# A helical minibinder for a rubrerythrin diiron-binding domain

The starting design is a 76-residue minibinder that lays two helices against a rubrerythrin diiron-binding domain-containing protein from a Deltaproteobacteria bacterium. Every structure and effect described here is computed, and no binding has been measured.

Target: MKVGQAIEAAIGYETRVRDLYLEASRKATDDTGRRVLELLAEEEQGHLDFLEDLRKRWTDSAPPEQGVLPPAPKSHLPSAERVRKSVERLKELEVGKPAAERRGEIEILKRVLQAELETSSFYKKTVEQLDEDGRRLFEPFIDIEDGHVAIVQAQLDSLTGLGYWFDVQEFDLEAG

Starting binder: VPTADERRRRGVIDVYESARDQLARLEAALAEMGDDDDPERRAHIEGLIAFNRLLLFQLGEHYEEALAEEERARRQ

Computed backbone of the complex, before any changes:
């Protein structure tokens, strides 16, 4: 895999995830949940801004000097580890699965989660396939996207009952 | 016009304060429920309480940092 190909693929993944966060925010039924999703969309836009600038500057035969490249994006949201600790604390309170109706909110959040998992997998595989210079470009995204996965997973757990939703997502459900 | 960083910082503050206010209302609603109330409504309120507690725990340090950065910017 060439770095230029990785940049184009990353733009595709980040665009899809940003658009899904925006769609999810429009379907949110409470202000707090909407604001979280809007903040996640803003972080993905920051990723796109970085990748689009990198695409303009990158030539595989003559890559730009390291000091010319823009700084890697940062996250304003908690790390995956902090999110996981919070979820473990909530599981200690063990509340029965809500008798929640299936809503558009839950459906869109499942689509967001799947897209973030695919994005995280893409970055992990890409870092393994690139040389050291290419790895340095994409490695910072791994921890950020893992944090996003953890946040979306925790949000789903709060709406559907802790732990059960992801078990269902891993099964092929019978039609009907 | 705020920078992208300023927007995200304000976003963290807004999420945290929204979660704090909403948690207080949800806890009050739960405390007023009796045995005759709908168990599905109780479970829904309990789920929302958990969500807002998660946000407050997750964002506490980010919130404090965002407030400090706004204060520094205001002094300049």

On the binder's first helix, Arg7 and Asp14 form salt bridges with target Glu42 and Arg35, while Asp5, Arg8 and Val12 gather around target His76. On the second, Phe51 rests against target Gly33, Gln155 and Ser158, and residues from Leu54 to His62 follow the target surface from Leu90 to Pro78. Each variant mutates the working design, the best binder so far.

## The His76 loop and its neighbours

Q: What happens when binder Asp5 is lengthened to Glu?

A: Predicted binding is much stronger, and Glu5 enters the working design. The Asp hydrogen-bonds to target His76, whereas the Glu has no lasting partner. The binder resettles, bringing Val12 and Val15 against target Leu39 as Arg8 leaves it. These contacts offer no clear explanation for so large a gain.

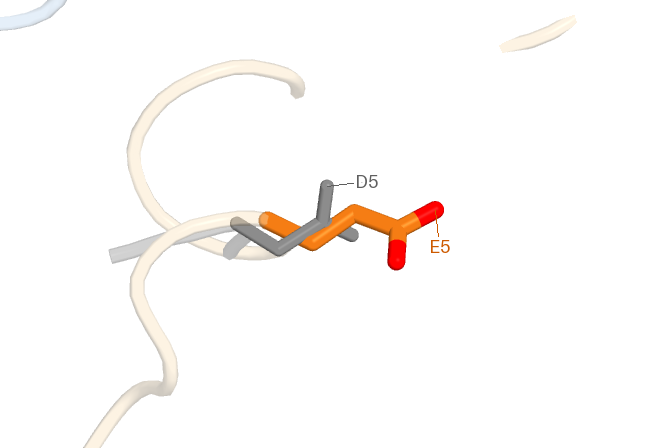
Asp5 to Glu, with the old binder overlaid on the new pose: old side chains are gray, new ones orange and target residues blue, though none is near enough to appear here. Only one of the repeated predictions is pictured each time, with dashes for its possible hydrogen bonds; the text counts only contacts that most of the models share.

Q: On the second helix, what follows from Leu54 to Phe, Gln58 to Thr and His62 to Tyr?

A: This variant is a better predicted binder, and all three mutations are carried forward. As the binder repositions, Phe54 keeps the Leu's contacts with target Val83 and Ser86, gives up Pro78 and Arg82, and reaches Val87, Ala154 and Trp165, a largely nonpolar pocket suited to an aromatic ring. Thr58 adds a hydrogen bond to target Ser86. Tyr62 extends beyond target His76 to Leu77, Pro78 and Arg82. The credit belongs to the set.

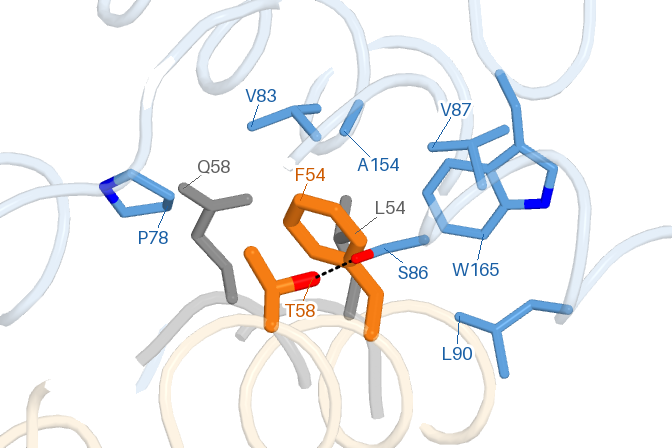
Leu54 to Phe and Gln58 to Thr, old binder overlaid on the new pose, with target Pro78, Val83, Ser86, Val87, Ala154 and Trp165.

Q: How does the binder respond to Val12 to Asn with Thr58 to Ser?

A: It is predicted to bind worse, so both are dropped. Asn12 replaces nonpolar contact with target His76 by a hydrogen bond to its backbone. Ser58 stays beside target Pro78, but bonds to Arg82 and Ser86 through backbone atoms. Each mutation removes nonpolar surface, which the new bonds may not repay.

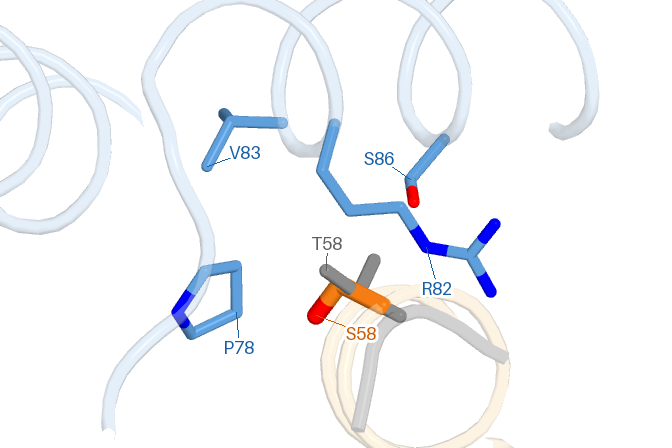
Thr58 to Ser beside target Pro78, Arg82, Val83 and Ser86.

## The stretch from Asp30 to Arg35

Q: What about Asp14 to Glu and Gln22 to Ile, both on the first helix?

A: The pair is predicted to weaken binding and is set aside. Glu14 forms a salt bridge with target Arg35, which Asp14 only grazes in this pose. Ile22, however, cannot keep the Gln's hydrogen bond to target Asp30 and merely brushes Asp31 and Thr32. Binder Phe54 also loses target Trp165, and binder Glu61 its salt bridge. One new ion pair does not guarantee a net gain.

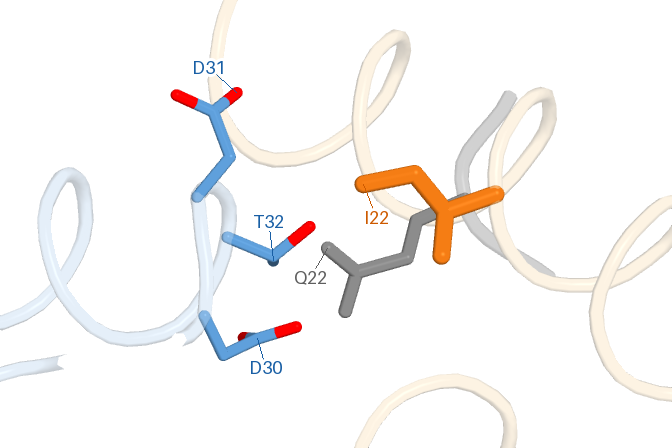
Gln22 to Ile near target Asp30, Asp31 and Thr32.

## The Val83 pocket and Pro78

Q: Suppose binder Phe54 goes to Tyr and Tyr62 to Gly?

A: Predicted binding is far weaker, and the working design stands. Tyr54 leaves target Val83, Ser86, Val87 and Trp165, lying instead against Ile151, Ala154 and Phe166, perhaps because its hydroxyl fits the pocket poorly. Gly62 has no side chain to cover target Pro78 and its neighbours. Either change could be costly.

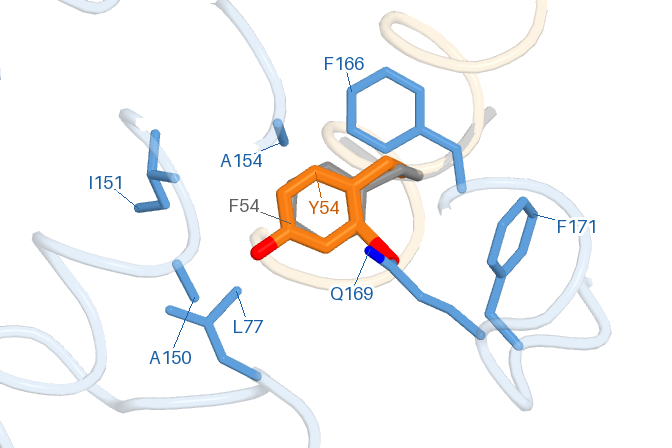
Phe54 to Tyr, old binder overlaid on the new pose, with target Ile151, Ala154 and Phe166.

Q: And Phe54 to Gly with Tyr62 to Pro?

A: This combination is predicted to be severely damaging and is discarded. Gly54 vacates the pocket, and Pro62 retains only a glancing contact with target His76. The binder's bonds from Thr58 to target Ser86 and from Glu61 to target Arg82 also disappear. Both rings are gone, and Gly and Pro may unsettle the helix too.

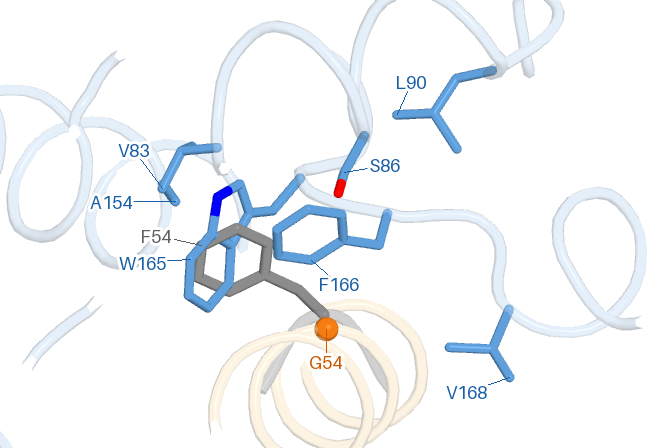
Phe54 to Gly among target Val83, Ser86, Leu90, Ala154 and Trp165.

## The flanks near Trp165 and Lys97

Q: What do Ala4 to Met and Ala50 to Val do?

A: They are predicted to be tolerated, without benefit, and neither is kept. Met4, like the Ala, only skims target Glu42, now brushing Asp49 too. Val50 adds target Leu93 and Val95 to the existing Trp165 contact. The chemistry matches, yet the extra contact brings no evident reward.

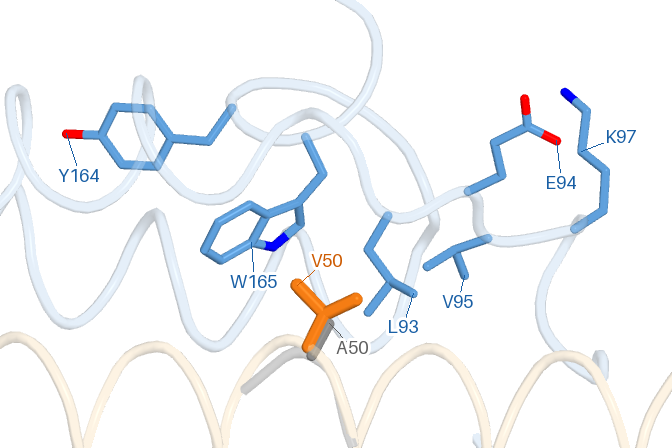
Ala50 to Val with target Leu93, Val95 and Trp165.

Q: Does anything change with Asp14 to Gln and Glu46 to Tyr?

A: Predicted binding is about the same, so the working design stays. Gln14 grazes target Arg35 as the Asp does, and Tyr46 trades a faint contact with target Lys97 for one with Gly96. Neither negative charge appears essential.

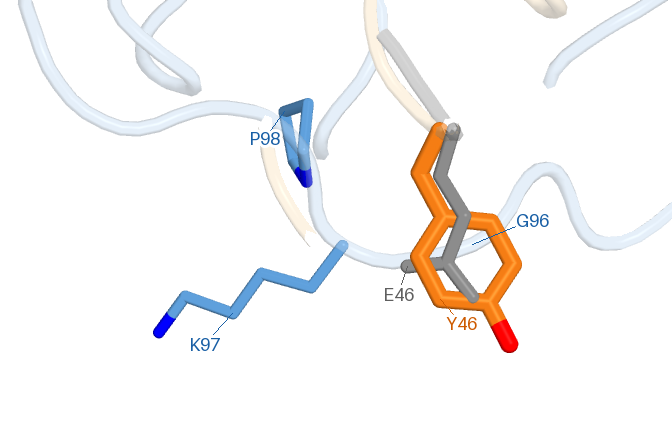
Glu46 to Tyr near target Gly96, Lys97 and Pro98.

## Glu42, His76 and Arg82

Q: How do Arg7 to Glu, Arg9 to Glu and Val12 to Thr fare on the first helix?

A: Together they make a poorer predicted binder and are rejected. Reversing the charge at position 7 removes the salt bridge to target Glu42. Glu9 leans more closely on target His76 than the Arg does, and Thr12 bonds to that residue's backbone, as Asn12 did. Both polar replacements of Val12 occur in poorer variants, but neither is tested alone.

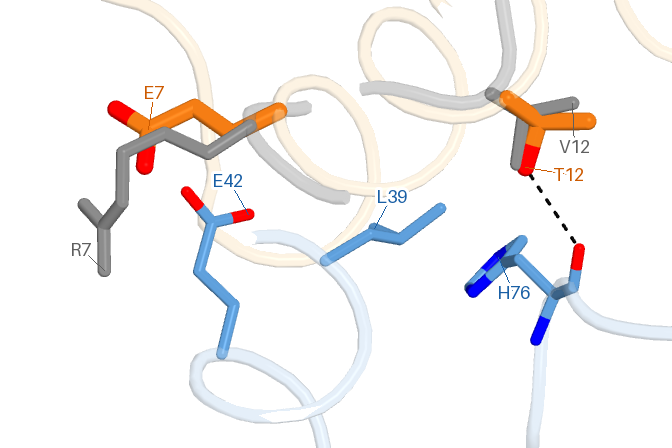
Val12 to Thr and Arg7 to Glu with target Leu39, Glu42 and His76.

Q: Further along the binder, what comes of Glu61 to Asp and Tyr62 to Lys?

A: The variant is predicted to bind about equally well and is not adopted. The shorter Asp61 loses the salt bridge to target Arg82. Lys62 keeps target His76 and Leu77 but releases Pro78 and Arg82. The bridge seems dispensable here, and Lys's long carbon chain may partly substitute for a ring.

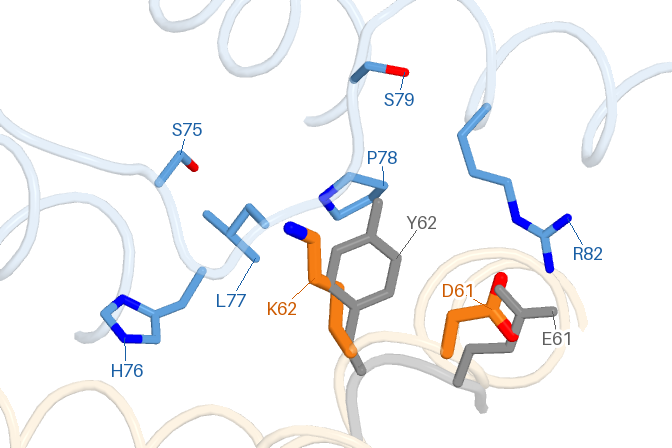
Tyr62 to Lys and Glu61 to Asp along target His76, Leu77, Pro78 and Arg82.

## Thr32, Gln155 and His76

Q: What is the effect of Asp14 to Lys, Ser18 to Glu and Phe51 to Gln?

A: They are predicted to weaken binding sharply and are abandoned. The binder cannot be placed reliably, so the new contacts are unknown. In the working design, Ser18 hydrogen-bonds to target Asp31 and Thr32, and Phe51 sits against target Val36, Ala154, Gln155 and Ser158. Plausibly, Glu18 repels target Asp31, Lys14 repels target Arg35, and Gln51 poorly replaces the ring.

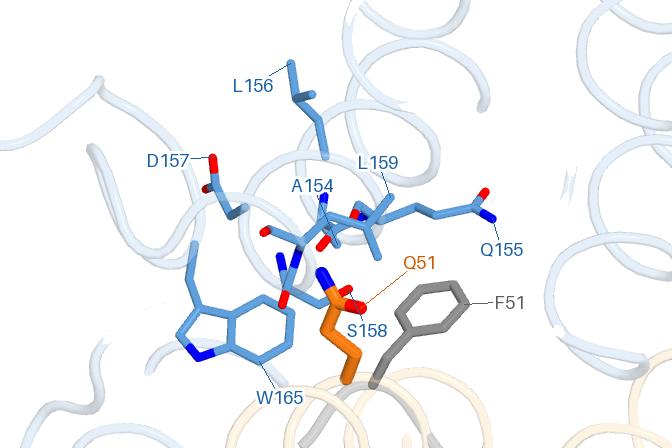
Phe51 to Gln, overlaid on the earlier design's pose, near target Ala154, Gln155 and Ser158.

Q: What if binder Glu5 is changed to Arg on its own?

A: Predicted binding hardly moves, and Glu5 stays. In the current pose the Glu does hydrogen-bond to target His76, which the Arg only brushes. Neither that bond nor a negative charge seems necessary, so they are unlikely to explain Glu's advantage over Asp.

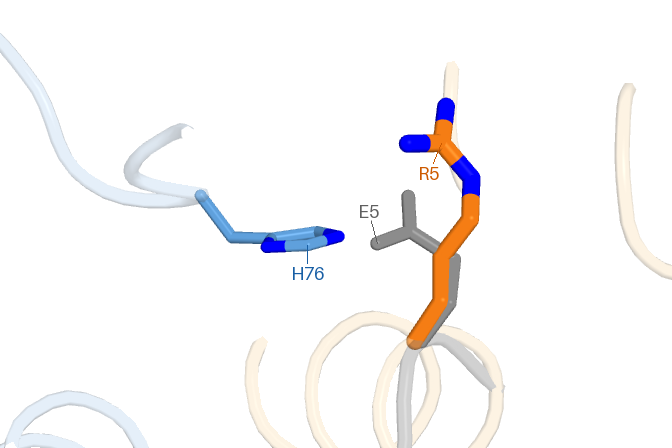
Glu5 to Arg beside target His76.

Q: How does pairing Arg8 to Phe with Phe51 to Leu turn out?

A: The result is a far poorer predicted binder and goes no further. Phe8 keeps the Arg's neighbours and adds target Leu39, but puts an uncharged ring beside target Glu42 and Glu43. Leu51 loses target Val36 and Ala154 while gaining Leu159. Lost charge pairing, poorer filling or both could be responsible.

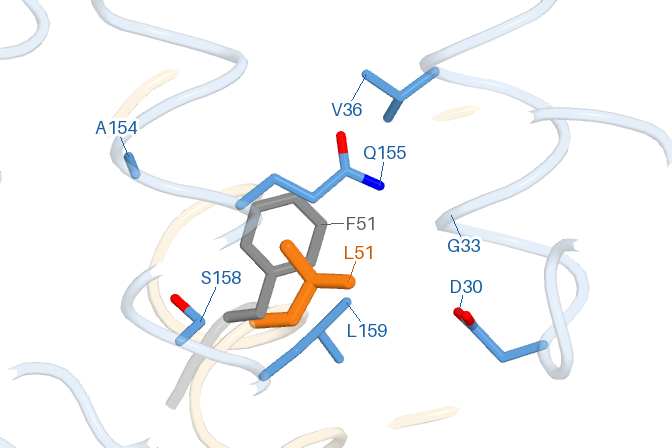
Phe51 to Leu among target Val36, Ala154, Gln155, Ser158 and Leu159.

## Around Ser158 and Thr29

Q: On the second helix, what results from Ala50 to Arg and Gly60 to Pro?

A: The pair is predicted to be advantageous and joins the working design. Where Ala50 touches target Trp165, Arg50 lies against Ser158 and hydrogen-bonds to its backbone, something neither an Ala nor a Val side chain can do. Binder Gln22 and His44 also gain bonds to target Thr32 and Thr29, respectively. Position 60 has no persistent target contact either way, and Pro normally strains a helix, so its role is unclear.

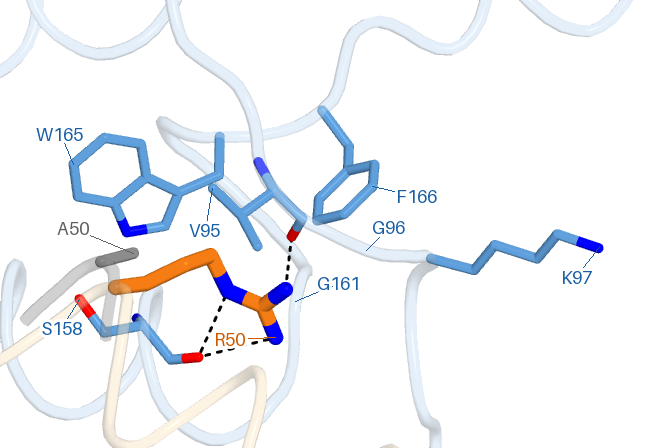
Ala50 to Arg with target Val95, Ser158, Gly161 and Trp165.

Q: What about three aromatic substitutions, Arg9 to Tyr, Phe51 to Tyr and Tyr62 to Phe?

A: They are predicted to be neutral overall and are not retained. Tyr9 settles against target His76, which the Arg only skims. Tyr51 keeps target Gln155 and Ser158 but loses Val36 and Ala154, while Phe62 keeps target Leu77 and Pro78 without Arg82. Tyr51 loses the same partners as Leu51, so those contacts alone cannot explain the earlier decline.

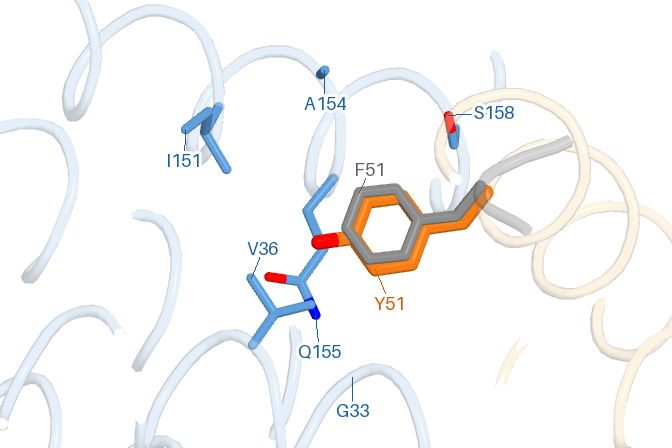
Phe51 to Tyr near target Val36, Ala154, Gln155 and Ser158.

Q: Early in the second helix, how do Glu40 to Lys and His44 to Phe compare?

A: Predicted binding is essentially unchanged, leaving the working design as it is. Lys40 removes a like-charge pairing with target Glu101. Phe44 gives up the hydrogen bond to target Thr29 and rests on Arg103 and Leu159. The changes may offset each other, or this edge may matter little.

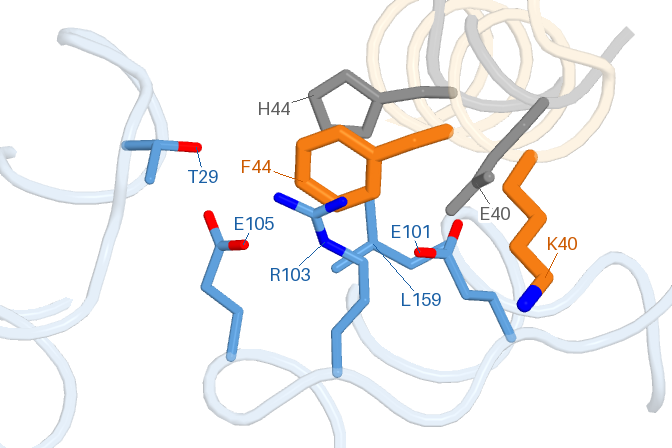
His44 to Phe and Glu40 to Lys with target Thr29, Glu101, Arg103 and Leu159.

Q: What happens with Leu48 to His, Phe51 to Gln and Tyr62 to Val?

A: This variant is predicted to bind worse and is not kept. His48 adds hydrogen bonds to target Thr29 and Asp30, where the Leu simply rests on Asp30. Gln51 only skims the surface around target Gln155, and Val62 retains just Pro78. The new bonds apparently fail to make up for losing two rings.

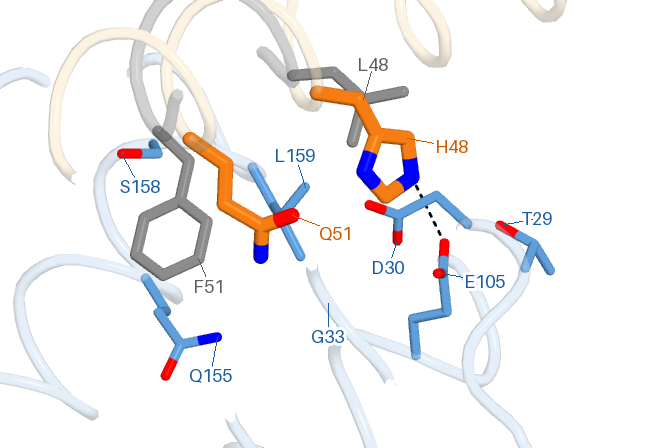
Phe51 to Gln and Leu48 to His near target Thr29, Asp30, Gln155, Ser158 and Leu159.

## The whole interface

The best design carries Asp5 to Glu, Ala50 to Arg, Leu54 to Phe, Gln58 to Thr, Gly60 to Pro and His62 to Tyr. It is predicted to bind far better than the starting design, with a confidently modelled interface.

Final binder: VPTAEERRRRGVIDVYESARDQLARLEAALAEMGDDDDPERRAHIEGLIRFNRFLLFTLPEYYEEALAEEERARRQ

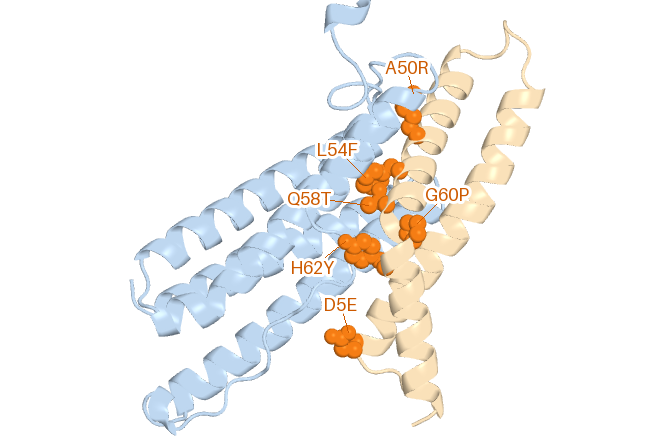
The final complex, with the target pale blue, the binder pale orange and side chains that differ from the start as orange spheres.

The predictions favor a second helix that presents Phe54 to the target's Val83, Val87 and Trp165 pocket, an aromatic ring at 51 against target Gln155 and Ser158, and a ring or long side chain at 62 beside target Leu77. Thr58 and Arg50 add hydrogen bonds to target Ser86 and the Ser158 backbone.

On the first helix, they favor Glu or Arg over Asp at 5, positive Arg7 and Arg8 facing target Glu42 and Glu43, nonpolar Val12 against target His76, and polar Ser18 and Gln22 along target Asp30 to Thr32.

They disfavor Gly or Tyr at 54, Leu or Gln at 51, Gly, Pro or Val at 62, and like charges facing target Asp31, Arg35 or Glu42. Because these changes come in combinations, each warning remains an inference. Overall, the predictions favor preserving the aromatic core over adding contacts at its edges.